# Mutations in an antibody Fv directed at a Bacillus DUF1653 protein

The target is a DUF1653 domain-containing protein from Bacillus.

Target sequence: MRVKDLILNQFTKGKKYEITHYDEDNGFTKYKGAVEAIDSTSIFVIVYECDGEKDEGSTWIHWREIDAIEEIE

Starting Fv, with heavy (HC) and light (LC) chains each numbered sequentially: VH: EVQLVESGGGLVQPGRSLRLSCTASGFTFSDYYMSWVRQAPGKGLEWVAEIMDKKYDYHTEYAESVKGRFTISRDDSKSIVYLQMNSLRTEDTALYYCTRVNYYKDKKRPNTYYYLDVWGKGTTVTVSS VL: DIQMTQSPSSVSASVGDRVTITCRASQSVYNHLNWYQQKPGKAPKLLIYAASSLQSGVPSRFSGSGSGTDFTLTISSLQPEDFASYFCQQQFLYPFTFGGGTKVEME

Here is the predicted structure of the unmutated complex.
């Protein structure tokens, strides 16, 4: 079983998660958002909170950039 | 000057193979995803394949119409992206463009957007009996 | 696959006219939508990315709007060099499909 599959299989479309994201430019960031799409390498997240502050955005996050996952309600 | 130059096109019979090359210059090739887009004579644009950079293990994606027959690859040391086209069909007849995939990432927000910002002139592939 | 439907397929216009081209996606692509211009015998050129962001070097008479499934490219005052074909492309989900194109031609 490939590591990317272990990570991507943690997500269910339409559910909300707290995701710790590592980005070379910005370091670690914690997002709260809903996962709205999953492809073979990445998740698409509609973000409503960034590092504890309300935010709006959406992005694809590659499985290698996901450091931690916590399902929220 | 940023340039992409395709080569390797030609006339081939159905069922044969052809390898396209795209030589890049004027930018740090290894930092960019690369893509192939084709255009049949008198028709619109069709996305064909994409290859990511080394950071993402050169991950590849394909249009359904070419999956299993075409292989995109790259050689960062030579600044070349390739398209290996096997089991060619008449419907593969097109002008094949090499493109650079660039992105915008908002440093304040988790938004990343991709787009094809540099295009070559294309190389023509004709598949005919 | 996400289908991209452009309309009209062609438009006849005069220099100075306001031209509006639409692009509709079969499902939401959010704002992951690009516009390209292609002149006869030449490679496409990027005009707009992320639905509304103007590429460097593109004249300000071009603008893009929309999100989700419905998008618009507007040329506020058509110039002679704007007679060309225009394509939208979604870059949300693989495969990154293009619209069928809109040819803007001289009346």
């Amino acid at each position: 079983m490939r590591v990317k599959d272990l990570i991507l299989n943690q997500f269910t479309k339409g559910k909300k998660y707290e995701i710790t994201h590592y980005d070379e430019d910005n370091g670690f960031t914690k997002y709260k958002g809903a996962v709205e799409a999953i492809d073979s390498t990445s998740i698409f997240v509609i973000v409503y909170e960034c590092d504890g502050e309300k935010d709006e955005g959406s992005t694809w996050i590659h499985w290698r950039e996901i450091d931690a996952i916590e399902e929220i309600e | 000057e940023v340039q992409l130059v395709e080569s390797g096109g030609g006339l081939v019979q159905p069922g044969r193979s052809l390898r396209l090359s795209c030589t890049a210059s004027g930018f740090t090739f290894s930092d960019y995803y690369m893509s192939w887009v084709r255009q049949a004579p008198g028709k619109g644009l069709e996305w064909v394949a994409e290859i990511m950079d080394k950071k993402y293990d050169y991950h590849t994606e394909y249009a359904e119409s070419v999956k299993g027959r075409f292989t995109i690859s790259r050689d960062d040391s030579k600044s070349i992206v390739y398209l290996q086209m096997n089991s060619l069909r008449t419907e593969d007849t097109a002008l094949y463009y090499c493109t650079r995939v660039n992105y915008y990432k908002d440093k304040k927000r988790p938004n990343t957007y991709y787009y094809l910002d540099v295009w070559g002139k294309g190389t023509t592939v004709t598949v005919s009996s | 696959d996400i289908q991209m439907t452009q309309s009209p397929s062609s438009v006849s216009a005069s220099v100075g006219d306001r031209v509006t081209i639409t692009c509709r996606a079969s499902q939401s692509v959010y704002n992951h939508l690009n516009w390209y211009q292609q002149k006869p015998g030449k490679a496409p050129k990027l005009l707009i990315y992320a639905a509304s962001s103007l590429q460097s070097g593109v004249p300000s008479r071009f603008s893009g709007s929309g999100s989700g499934t419905d998008f618009t490219l507007t040329i506020s005052s058509l110039q002679p060099e704007d007679f060309a074909s225009y394509f939208c492309q979604q870059q949300f989900l693989y495969p990154f499909t293009f619209g069928g194109g809109t040819k803007v031609e001289m009346e």

Every structure and binding outcome described here is computed rather than measured.

## Design 1: HC R109K and T112D

In CDR-H3, HC R109 hydrogen-bonds to the backbone of target E56, while HC T112 grazes target S58 and T59. In terms of predicted binding, the pair improves on the start and becomes the working design. HC K109 only brushes target D55 and E56, but HC D112 hydrogen-bonds to target T59, whose hydroxyl plausibly suits a carboxylate.

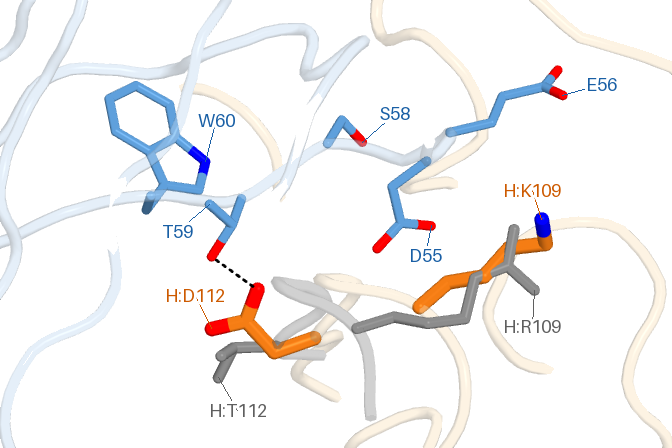
HC R109K and T112D near target D55, E56 and T59, with old side chains gray, new ones orange and target residues blue. Here and below, any dashes link polar atoms that lie close in one sampled model; a bond that most other predictions lack is treated as absent in the text.

## Design 2: HC D106E and K107P, LC H32K

HC D106 and K107 lack lasting contacts, and LC H32 skims target F44, S58 and W60. The model expects binding to rise, and all three mutations are kept. HC P107 rests against target N26, LC K32 meets target F44 and bonds to the S58 backbone, and HC E106 remains free. HC K105 and K108 also gain contacts, perhaps because proline stiffens the loop.

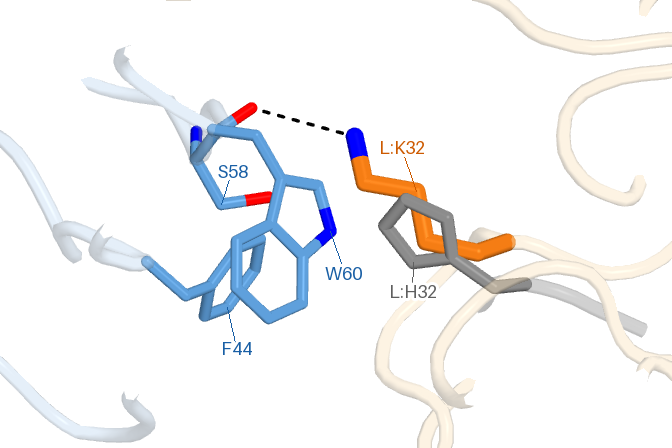
LC H32K beside target F44, S58 and W60.

## Design 3: HC K105L and P110Q, LC K32Y

HC K105 lies against target H21 and hydrogen-bonds to Y31 and T59. HC P110 nestles among target V47, C50 and D55 to G57, and LC K32 engages target F44 and S58. The variant is predicted to underperform the working design. LC Y32 keeps those partners, but HC L105 disengages and HC Q110 lies against target Y31 instead, suggesting a loosened CDR-H3.

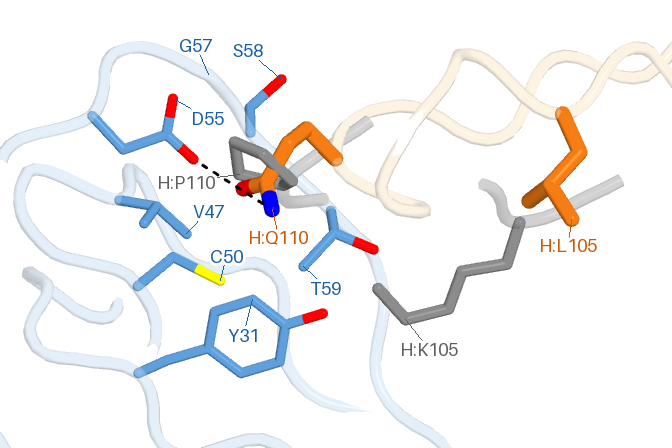
HC P110Q and K105L with target Y31, V47, C50 and T59.

## Design 4: HC P107K, K109H and D112T

HC P107 touches target N26, and HC K109 now pairs with target D55. HC D112 bonds to target T59 and the W60 backbone. In predicted binding, this is a large step backward. HC H109 trades the salt bridge for a hydrogen bond, while HC K107 and T112 make only glancing contact. Any of these losses could contribute.

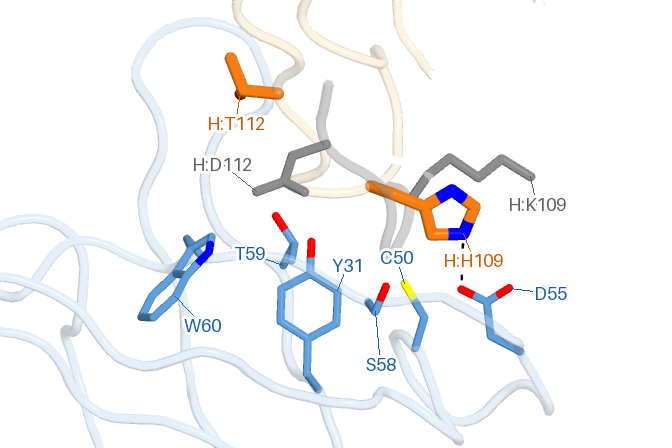
HC K109H and D112T with target D55, T59 and W60.

## Design 5: HC Y103I and P110S

HC Y103 grazes target T59 and W60, and HC P110 occupies the target's V47 and C50 patch. The model expects binding to fall. HC I103 has no stable contact, while HC S110 meets target Y31 and V47 and bonds to D55. HC K105 loses its contacts, so a more flexible loop may be responsible.

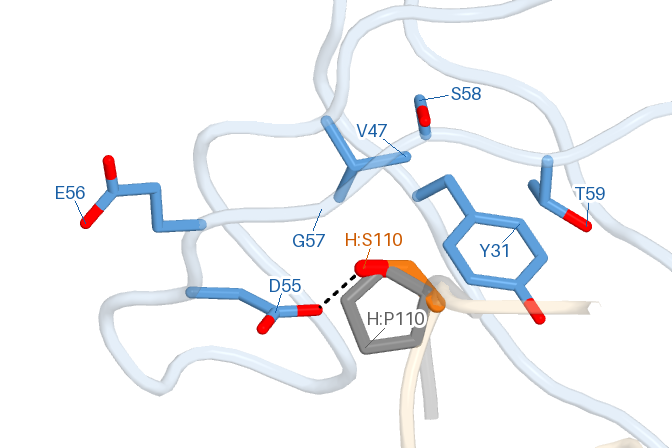
HC P110S among target Y31, V47 and D55.

## Design 6: HC M52E, P107K and D112K

HC M52 skims target T41, HC P107 meets target N26, and HC D112 holds target T59 and W60. The variant's modelled binding falls far short of the working design's. All three new residues make only slight contact, and HC K55 exchanges target D23 and E65 for E24. Losing the aspartate's hydrogen bonds is one likely cost.

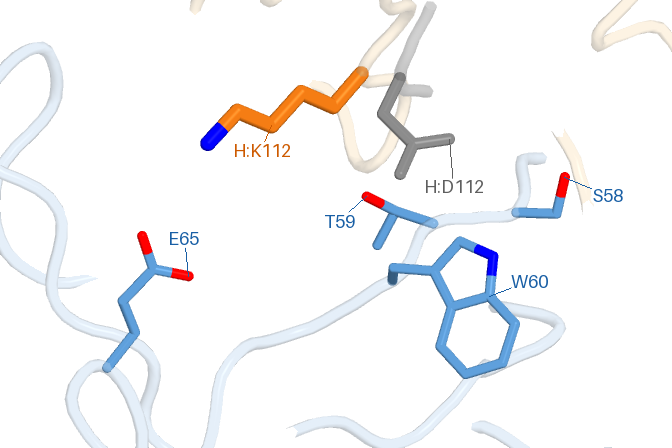
HC D112K near target S58, T59, W60 and E65.

## Design 7: HC D57W and P107N, LC F92K

HC D57 forms a salt bridge with target R64, HC P107 touches target N26, and LC F92 lies against target F44 and W60. These mutations are a major predicted setback. HC W57 contacts target R64 without pairing its charge, and HC N107 scarcely reaches target N26. LC K92 gains a salt bridge to target E36 but stops packing against W60, apparently too little compensation.

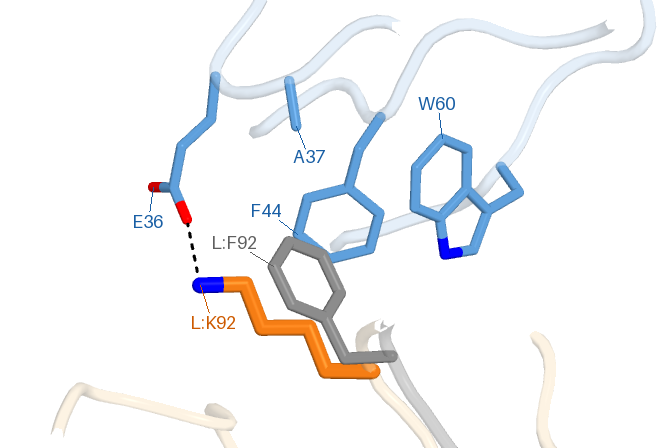
LC F92K with target E36, F44 and W60.

## Design 8: HC P107N, LC Y30Q and L93F

HC P107 rests on target N26, LC Y30 on target F44 and I46, and LC L93 on target W60. Binding is expected to drop. LC F93 adds contact with target A37 and F44, but LC Q30 turns to bond with target G57 and S58, and HC N107 nearly lets go. The lost packing may outweigh the gains.

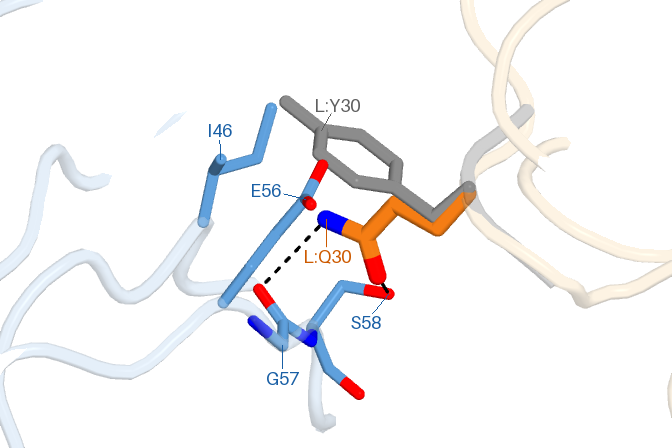
LC Y30Q near target I46, G57 and S58, with the old binder superimposed on the new pose.

## Design 9: HC P110W, LC Y30W

HC P110 sits by target V47 and C50, and LC Y30 covers target F44 and I46. The variant's predicted binding trails the working design's. Both tryptophans keep the old partners, with HC W110 adding target Y31 and LC W30 adding target E36. However, HC K105 and K108 lose contacts, suggesting that bulk in CDR-H3 displaces its neighbors.

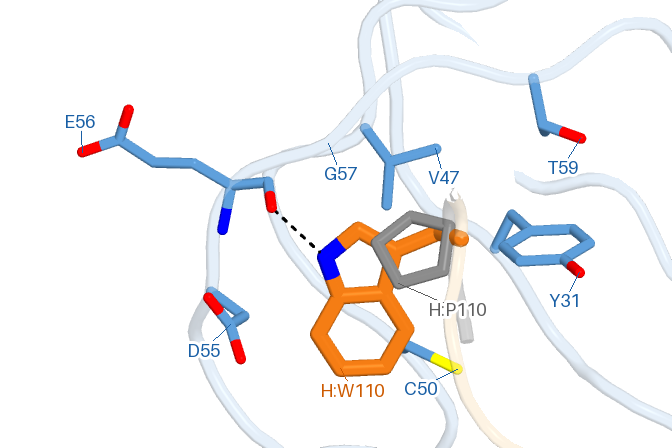
HC P110W against target Y31, V47, C50 and D55.

## Design 10: HC Y56H, LC Y30R and L93R

HC Y56 contacts target H62 and E65, while LC Y30 and L93 cover target F44, I46 and W60. In predicted binding, the combination is a large loss. The pose shifts: HC H56 moves to target D39 and W60, LC R30 to target E56, and LC R93 to target E36 and I46. HC K55 and D57 lose their salt bridges. Placing charges over a hydrophobic patch may drive the shift.

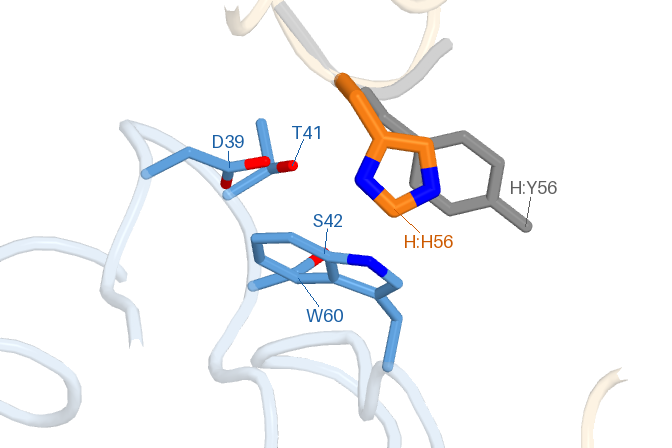
HC Y56H near target D39, T41 and W60, with the old binder superimposed on the new pose.

## Design 11: HC Y56N and P107I

HC Y56 lies against target H62 and E65, hydrogen-bonding to the latter, and HC P107 touches target N26. The model expects binding to fall sharply. HC I107 keeps its partner, whereas HC N56 bonds to target H62 but misses E65. Asparagine's shorter reach or the loss of proline's rigidity could explain this.

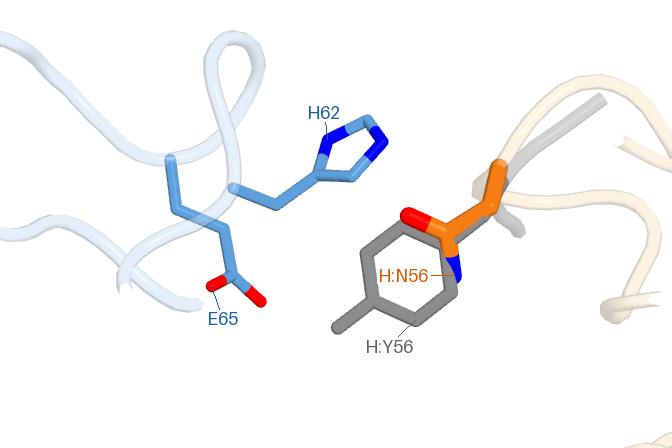
HC Y56N beside target H62 and E65.

## Design 12: HC D53N, Y56H and V101D

HC D53 and V101 have no persistent contacts, and HC Y56 engages target H62 and E65. The variant is predicted to outperform the working design and replaces it. HC H56 keeps both partners, while HC Y103 and LC K32 gain hydrogen bonds to target W60 and S58, respectively. HC N53 and D101 stay off the target, so any benefit from them is presumably indirect.

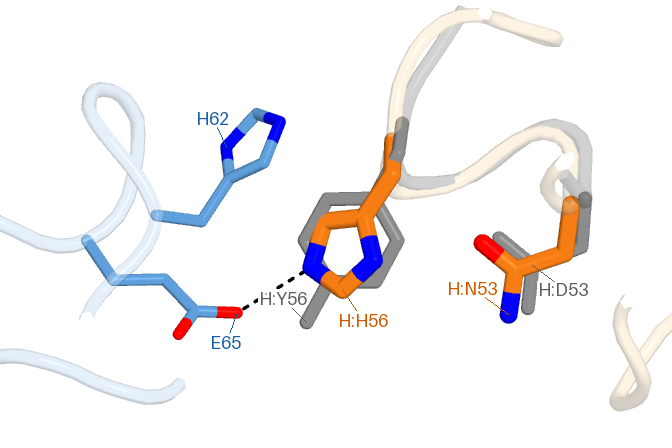
HC Y56H and D53N with target H62 and E65.

## Design 13: HC K105L, K108H and P110L

HC K105 contacts target H21 and Y31, HC K108 bonds to the target backbone at N26 and F28, and HC P110 fills its patch. In predicted binding, this is a step backward. HC L105 detaches, HC H108 merely brushes target C50, and HC L110 loses target V47, E56 and G57. The lysines' long hydrogen-bonding side chains are probably missed.

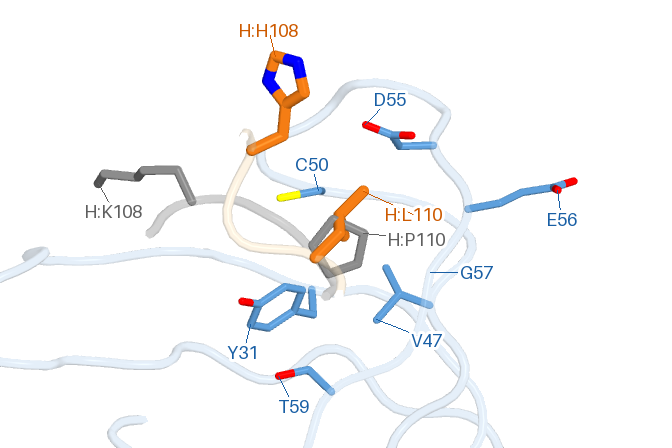
HC P110L and K108H near target V47, C50 and D55.

## Design 14: HC M52Q, LC Y30W and L93Y

HC M52 grazes target T41, LC Y30 covers target F44 and I46, and LC L93 meets target W60. The model expects binding to hold, and the working design is unchanged. HC Q52 has no lasting contact. LC W30 and Y93 preserve the hydrophobic packing, which may be what matters, since their added contacts with target E36, I38 and D39 bring no evident gain.

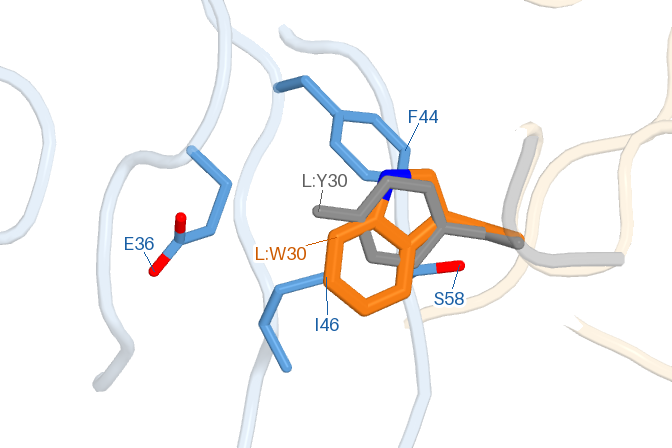
LC Y30W against target E36, F44 and I46.

## Design 15: HC M52E, K109Y and P110Y

HC M52 skims target T41, HC K109 pairs with target D55, and HC P110 sits by target V47 and C50. The variant is predicted to underperform by a wide margin. HC E52 remains peripheral and both tyrosines lean on target Y31, but the salt bridge and V47 contact disappear. HC K105 also loses contacts, consistent with crowding.

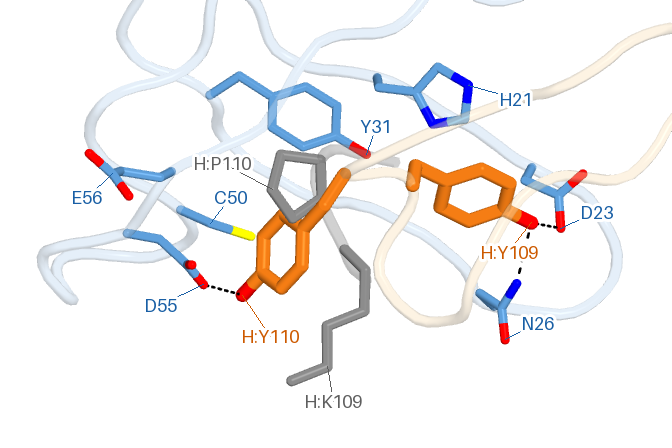
HC P110Y and K109Y with target N26, Y31, C50 and D55.

## Design 16: HC H56Y and D112K

HC H56 engages target H62 and E65, and HC D112 bonds to target T59 and W60. For predicted binding, the pair is a large step back. HC Y56 keeps its partners. HC K112 instead pairs with target E65, while HC K55 loses target D23 and E65, suggesting that the lysines compete.

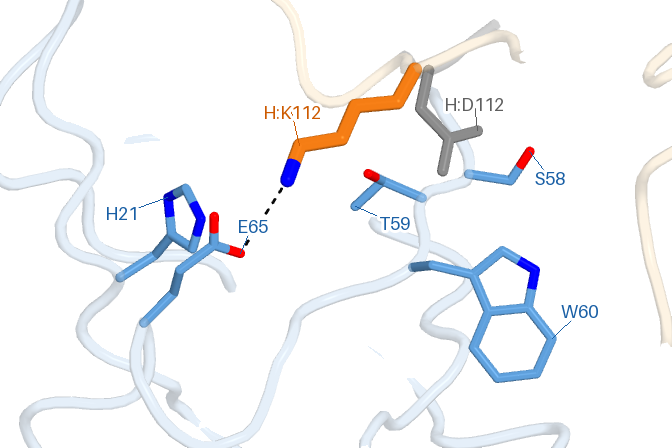
HC D112K with target T59, W60 and E65.

## Design 17: HC H56Y, P107K and K109R

HC H56 contacts target H62 and E65, HC P107 target N26, and HC K109 target Y31 and D55. For these reversions, the model expects binding to decline. Most partners remain, but HC K105 and R109 lose target Y31, and HC P110 leaves target C50. The loop probably settles differently.

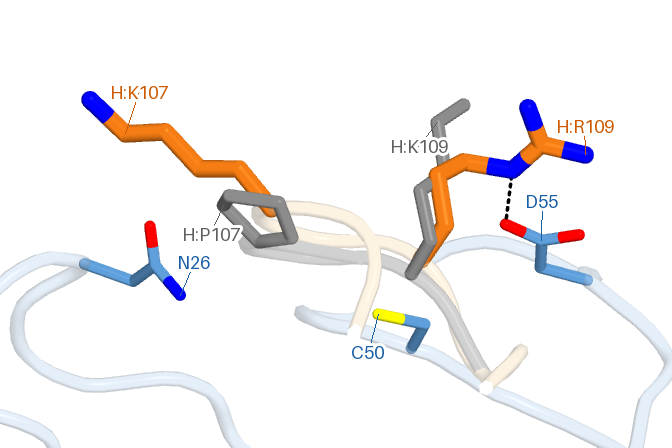
HC K109R and P107K near target N26, C50 and D55.

## Design 18: HC K109H and D112K

HC K109 pairs with target D55, and HC D112 holds target T59 and W60. The variant's computed binding lags far behind the working design's. HC H109 retains only a hydrogen bond. HC K112 reaches target H21, W60 and E65 but loses T59, and HC K55 again forfeits its salt bridges, which supports competition for target E65.

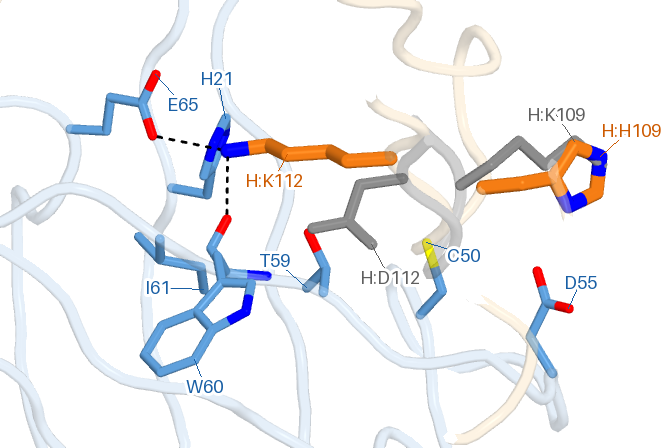
HC D112K and K109H with target H21, D55, W60 and E65.

## The final design and what the target favors

Design 12 is the best overall, with predicted binding far better than the start's and a confidently modelled interface. It carries HC D53N, Y56H, V101D, D106E, K107P, R109K and T112D, plus LC H32K.

Final sequence: VH: EVQLVESGGGLVQPGRSLRLSCTASGFTFSDYYMSWVRQAPGKGLEWVAEIMNKKHDYHTEYAESVKGRFTISRDDSKSIVYLQMNSLRTEDTALYYCTRDNYYKEPKKPNDYYYLDVWGKGTTVTVSS VL: DIQMTQSPSSVSASVGDRVTITCRASQSVYNKLNWYQQKPGKAPKLLIYAASSLQSGVPSRFSGSGSGTDFTLTISSLQPEDFASYFCQQQFLYPFTFGGGTKVEME

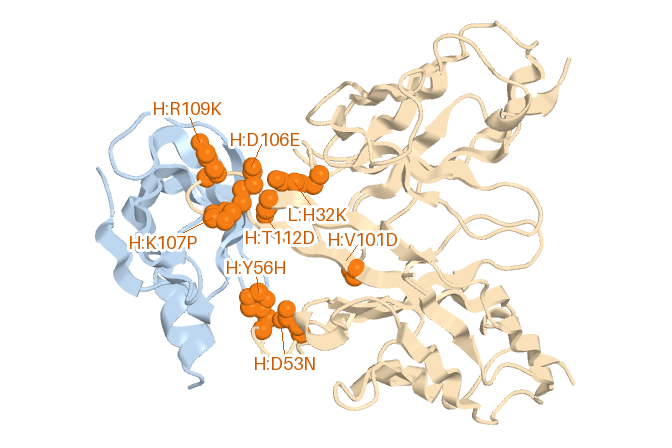
The final complex, with the target pale blue, the binder pale orange and mutated side chains as orange spheres.

Because the mutations come in groups, preferences at single positions are inferences. In CDR-H3, the predictions favor aspartate at HC 112 for target T59 and W60, as every design that removes it fares far worse. They also favor compact, rigid prolines at HC 107 and 110, and lysines at HC 105, 108 and 109 to reach target Y31, the N26 and F28 backbone, and D55.

In CDR-H2, they favor complementary charges, with HC K55 facing target D23 and E65 and HC D57 facing target R64. Between them belongs a ring at HC 56 that can hydrogen-bond to target E65. HC H59 and E61 bond to target S40, though alternatives there are untested.

On the light chain, aromatic or hydrophobic residues at LC 30, 92 and 93 suit target F44, I46 and W60, with LC K32 bonding to target S58 alongside. The predictions argue against positive charge at those three hydrophobic positions, lysine at HC 112 and bulk at HC 110, even where such changes add contacts of their own.